The starting design is an 87-residue helical minibinder directed at a bacterial DUF3795 domain-containing protein.

Target sequence: MRKKLNCWEFNNCGREKGGLLVKELGECPVPTEMKYDGQNDGKGAGRACWQLPDSNCLLKKSNTVKSCLDCQFYKRVQFEEKMNKSRIRKLIIKSDLVEA

Starting binder sequence: SEVREFIQMIIDMYEDGNPNLMMDLADLFLDFLIEALGDDEDISEEDTAGMSDEQVMAYRALKAIKKGLKNGSPEKLYKKLKKIANQ

The two are predicted to dock like this:
Amino acid sequence: MRKKLNCWEFNNCGREKGGLLVKELGECPVPTEMKYDGQNDGKGAGRACWQLPDSNCLLKKSNTVKSCLDCQFYKRVQFEEKMNKSRIRKLIIKSDLVEA
Amino acid sequence: SEVREFIQMIIDMYEDGNPNLMMDLADLFLDFLIEALGDDEDISEEDTAGMSDEQVMAYRALKAIKKGLKNGSPEKLYKKLKKIANQ
Repeated sequence: MRKKLNCWEFNNCGREKGGLLVKELGECPVPTEMKYDGQNDGKGAGRACWQLPDSNCLLKKSNTVKSCLDCQFYKRVQFEEKMNKSRIRKLIIKSDLVEA
Repeated sequence: SEVREFIQMIIDMYEDGNPNLMMDLADLFLDFLIEALGDDEDISEEDTAGMSDEQVMAYRALKAIKKGLKNGSPEKLYKKLKKIANQ
């Protein structure tokens, strides 16, 4: 299974704590938001950032995306998590090999 | 069909103007398909006797994505996957 990325790792926004753009753009609350820590195997809200209304994400601020639902990272996480929860293996194994 | 749903999610990225995201999701799905089906890509299409429609679609997707990632062409992979999803 591939390494799951947090939003700041995927987008390279530089606004995580200690990031190169914190001084200019402010620190993002997502990496330290413990309410969602571990959701979708993320650090802080790093794989649940769309649930933080006050994150001031640069993609929304710059109008690169109109909604978090249009975000490439959001779509990637939804795909990864749907795949992880999927019973597709049972569906594609031959029927005479199905485990009870 | 779950396989069709994943294929559709992948090609939707291309249709939305994100060909690189489509390639990334296809690569993730390929790893999953290999884990689920095994890394045996030598199964001929005539050897699909006794396989469900879901299983056939999964093997076709595995073969198409493997080839498409090797070619490195998002447009070619999109066209192949779209054909598979429409059958």

All structures here are predictions, and changes in binding are computed from them rather than measured.

Binder helix 1 lays F6, M9 and I10 against target F79, with F6 also reaching target K82, M83, S86 and I88. Helix 2 adds L25, F29 and F32 to this patch and pairs D27 and D31 with target R2, while helix 3 meets target I92. Each candidate carries substitutions in the parent, the best binder so far.

## Candidate 1: positions 27 and 35

The substitutions are D to S at position 27, which forms a salt bridge with target R2, and E to R at position 35, which grazes target R89. Predicted affinity holds about level, so the parent stays. S27 hydrogen-bonds to R2, perhaps offsetting the lost bridge, and R35 sits near the like-charged R89 without evident net cost.

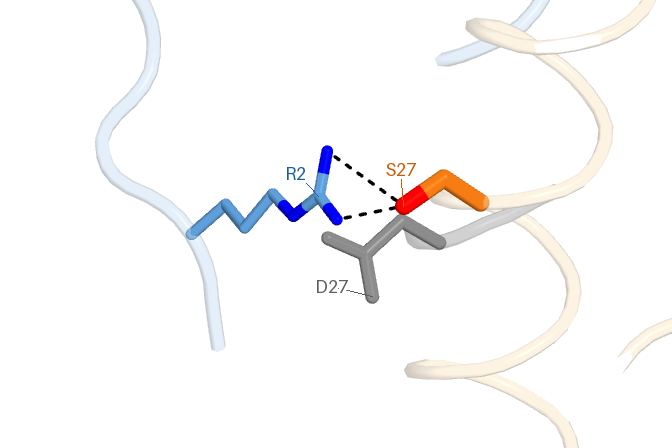
D to S at position 27 beside target R2, with the old side chain gray, the new one orange and the target blue. Throughout, dashed lines are the polar contacts of just the one model drawn; only those that persist from model to model count as bonds in the text.

## Candidate 2: position 29

F to V at position 29 replaces a ring lying against target F79 and I88. The modelled interaction gets weaker, and the substitution is dropped. Valine reaches only F79; its short, branched side chain probably fills the space poorly and is less suited to a helix.

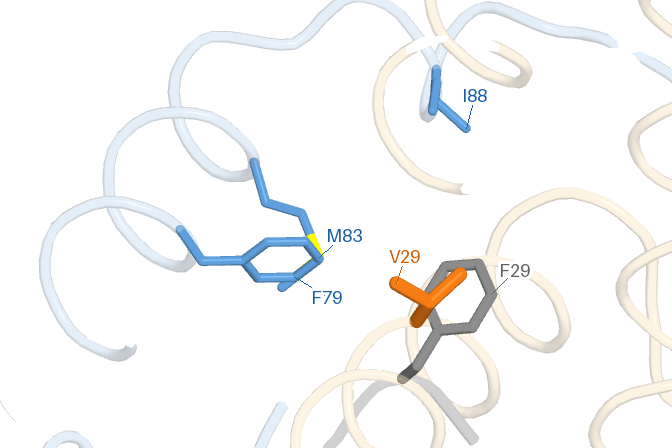
F to V at position 29, with target F79, M83 and I88.

## Candidate 3: position 54

E to A at position 54 shortens a helix 3 residue that brushes target L91 and I92. Predicted binding scarcely moves, and E54 stays. Alanine makes no lasting contact, suggesting that this side chain contributes little.

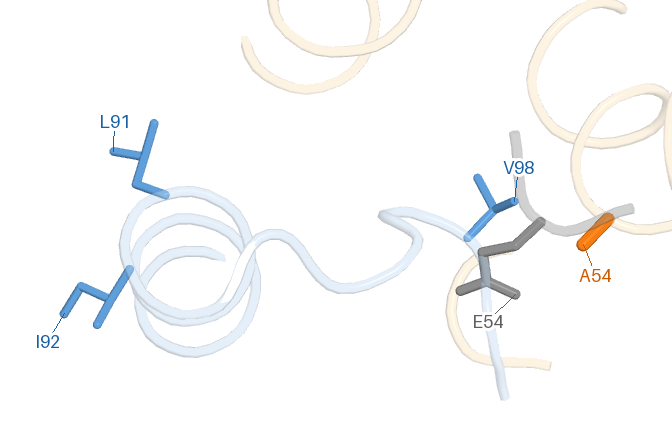
E to A at position 54, with target L91, I92 and V98.

## Candidate 4: positions 6 and 58

F to W at position 6 enlarges the ring amid target F79, K82, M83, S86 and I88, while A to G at position 58 removes a methyl group touching target I92. The pair underperforms in silico and is discarded. W6 keeps every partner but I88, and G58 loses I92. Tryptophan's bulk or glycine's tendency to loosen helices could be responsible.

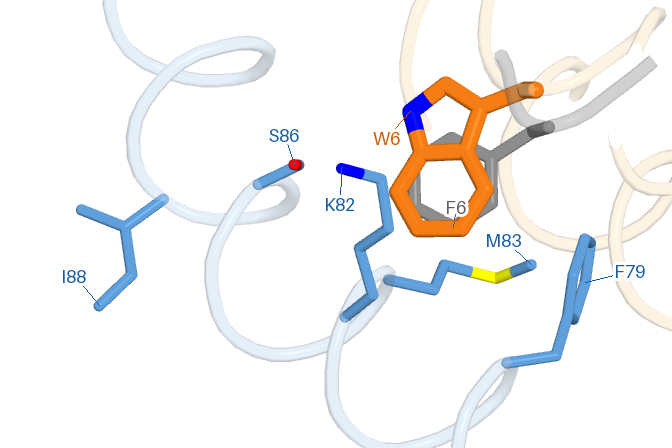
F to W at position 6, with target F79, K82, M83, S86 and I88.

## Candidate 5: position 37

L to F at position 37 alters another contact with target I92. The candidate is predicted to bind about as well as the parent, which is retained. Phenylalanine also rests on I92, so the extra bulk apparently adds little.

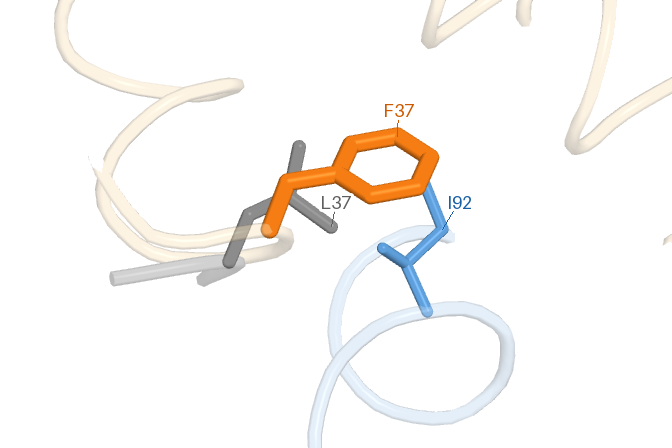
L to F at position 37, with target I92.

## Candidate 6: positions 21 and 32

L to H at position 21, next to target Q72, accompanies F to M at position 32, which lies on target M83 and I88. Modelled binding is essentially unchanged, and neither is kept. Both residues preserve those contacts and M32 adds target R89, suggesting that a flexible nonpolar chain can stand in for the ring.

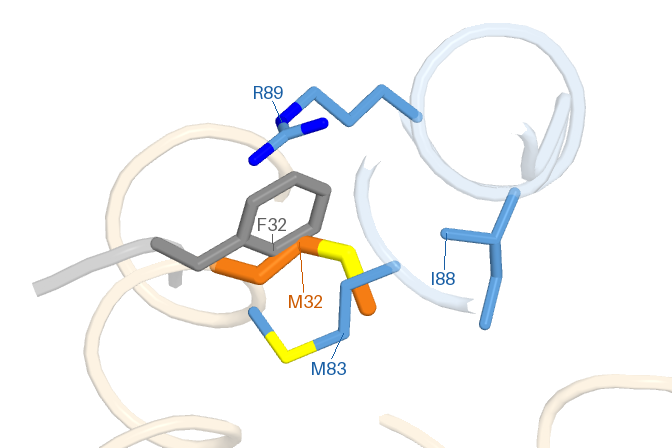
F to M at position 32, with target M83, I88 and R89.

## Candidate 7: position 2

E to N at position 2 replaces a hydrogen-bond partner of target S86. With predicted affinity about the same, the parent stands. Asparagine only skims S86, so that bond seems dispensable.

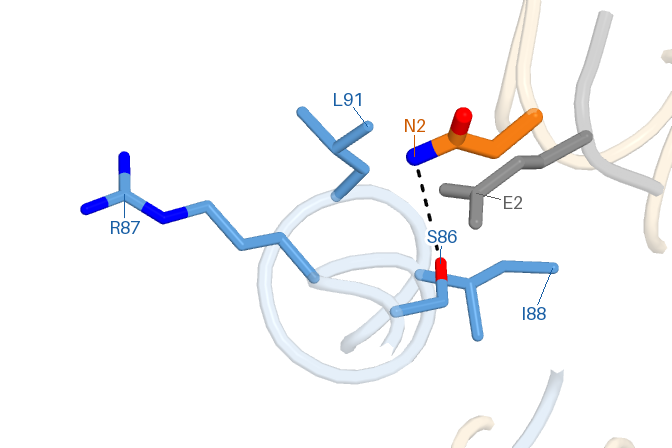
E to N at position 2, with target S86, R87, I88 and L91.

## Candidate 8: position 27

D to F at position 27 removes an acid paired with target R2. The predicted effect is negligible, and D27 remains. Phenylalanine finds no stable partner; binder D31, which also bridges to R2, may be sufficient.

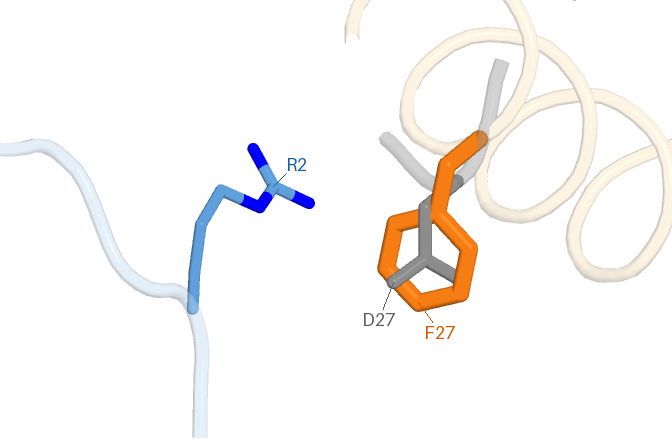
D to F at position 27, with target R2.

## Candidate 9: positions 6 and 28

F to T at position 6 shrinks the residue spanning the patch from target F79 to I88, and L to Q at position 28 alters a contact with target R2 and E80. Predicted affinity falls, so both are dropped. T6 touches only F79, Q28 lies against R2 and F79, and neighboring contacts rearrange. Lost nonpolar surface is a plausible cause, though the two effects cannot be separated.

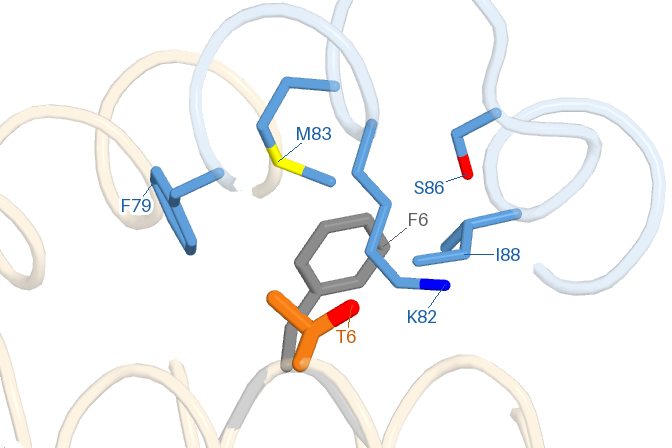
F to T at position 6, with target F79, K82, M83, S86 and I88.

## Candidate 10: positions 29 and 32

F to M at position 29 and F to S at position 32 remove rings that together cover target F79, M83 and I88. The candidate roughly matches the parent in silico and is not adopted. Both new residues contact only M83. Gains elsewhere, including binder E35 against target R89, may compensate.

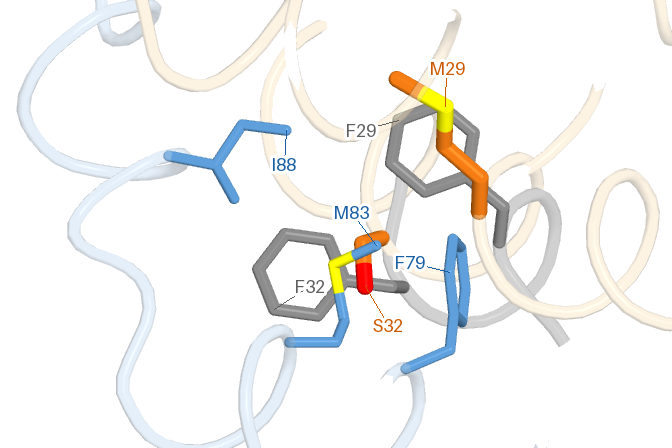
F to M at position 29 and F to S at position 32, with target F79, M83 and I88.

## Candidate 11: positions 5 and 29

E to K at position 5 reverses a charge paired with target K82, and F to W at position 29 enlarges the ring on target F79 and I88. The modelled interaction is about as strong as before, leaving the parent in place. K5 has no steady contact, while W29 covers F79 and M83. Position 29 thus appears to tolerate large nonpolar residues even without reaching I88.

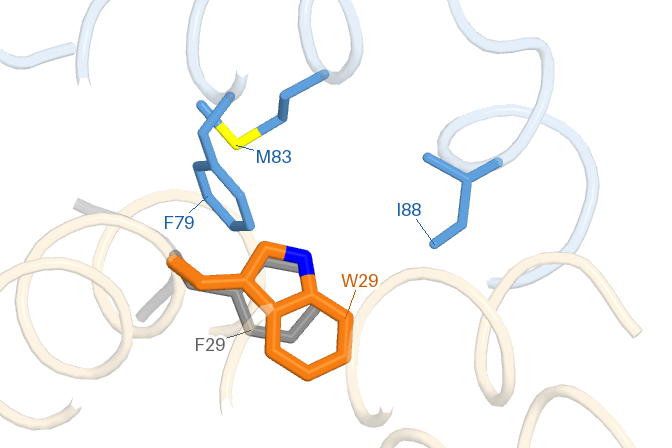
F to W at position 29, with target F79, M83 and I88.

## Candidate 12: positions 18 and 35

N to E at position 18 changes a loop residue hydrogen-bonded to target Q72, and E to D at position 35 shortens the acid grazing target R89. The pair is predicted to boost binding, and this candidate becomes the parent. E18 keeps the hydrogen bond and replaces binder D16 in a salt bridge with target K75, while D35 bridges to R89. Better-placed negative charges probably suit this basic surface, but neither substitution is tested alone.

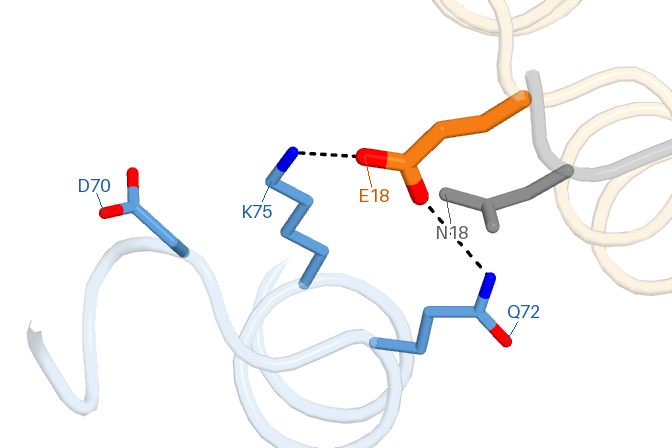
N to E at position 18, with target D70, Q72 and K75.

## Candidate 13: position 54

E to Q at position 54 neutralizes a residue that now rests on target L91. Predicted affinity shows no real shift, and glutamate is retained. Glutamine lightly touches target L91 and I92, again suggesting a peripheral position.

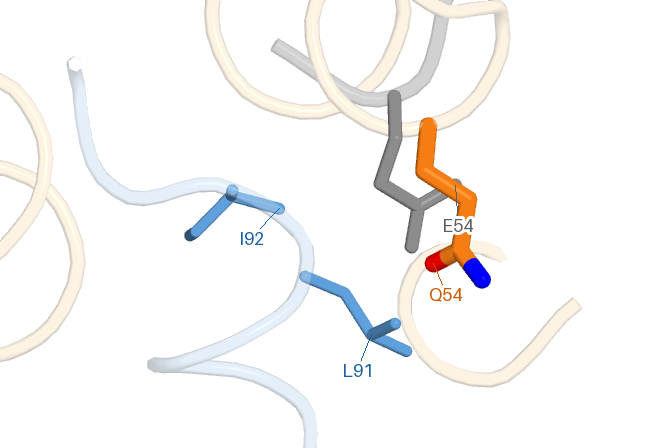
E to Q at position 54, with target L91 and I92.

## Candidate 14: position 32

F to L at position 32 replaces a ring that contacts target M83, I88 and R89 in this parent. The substitution is roughly neutral in silico and is not carried forward. Leucine keeps the same partners, so aromatic character seems unnecessary.

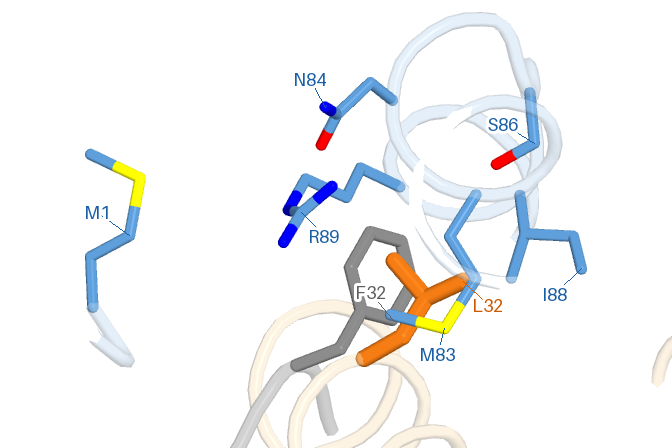
F to L at position 32, with target residues including M83, I88 and R89.

## Candidate 15: position 6

F to M at position 6 exchanges the ring touching target F79, K82, M83, S86 and I88 for a flexible chain. Predicted affinity rises, and M6 joins the parent. Methionine contacts just F79, K82 and M83, while binder E2 shifts onto target S86 and R87. It may fit this nonpolar patch more easily than a rigid ring while offering reach that threonine lacks.

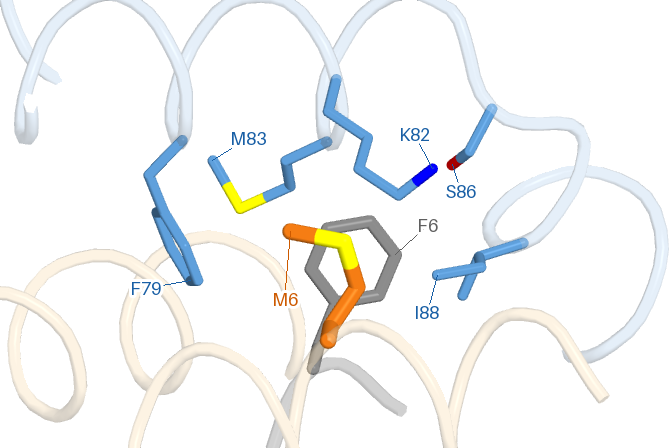
F to M at position 6, with target F79, K82, M83, S86 and I88.

## Candidate 16: position 25

L to N at position 25 puts a polar residue where leucine lies against target R76 and F79. The candidate is predicted to bind better and is kept. N25 retains only F79, but binder D24 gains a backbone hydrogen bond with R76, and binder E5 and M13 settle against target K82 and F79, respectively. The helices may seat more favorably, although asparagine's own contacts do not explain the gain.

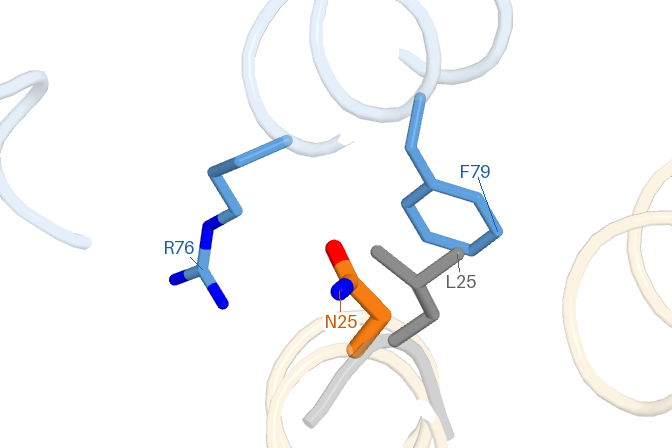
L to N at position 25, with target R76 and F79.

## Final design and target preferences

Candidate 16 is the best overall and is predicted to bind far better than the start, with a confidently modelled interface. It carries F to M at position 6, N to E at position 18, L to N at position 25 and E to D at position 35.

Final binder sequence: SEVREMIQMIIDMYEDGEPNLMMDNADLFLDFLIDALGDDEDISEEDTAGMSDEQVMAYRALKAIKKGLKNGSPEKLYKKLKKIANQ

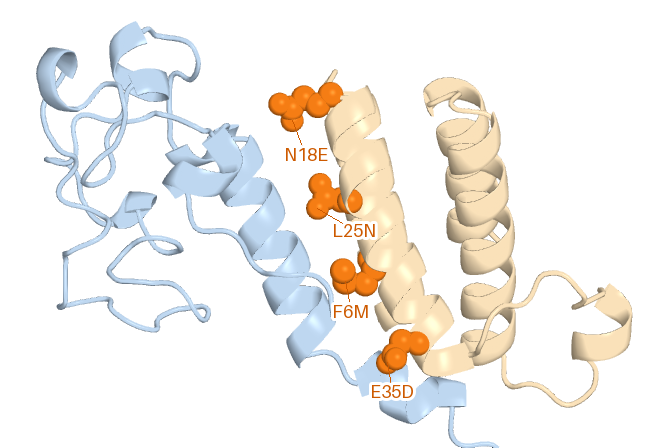
The final complex, with the target pale blue, the binder pale orange and the side chains that differ from the start as orange spheres.

The predictions favor a nonpolar core over target F79 and M83, supplied by binder positions 6, 9, 10, 13, 28, 29 and 32, with positions 36, 37, 55 and 58 covering target I92. Methionine is preferred at position 6, a large nonpolar residue at 29, and asparagine over leucine at 25. Around this core, they favor the combination of binder E18 and D35, facing target K75 and R89. Binder positions 2, 27, 32, 37 and 54 tolerate the alternatives tried.

The predictions disfavor valine at position 29, tryptophan at 6 combined with glycine at 58, and threonine at 6 combined with glutamine at 28.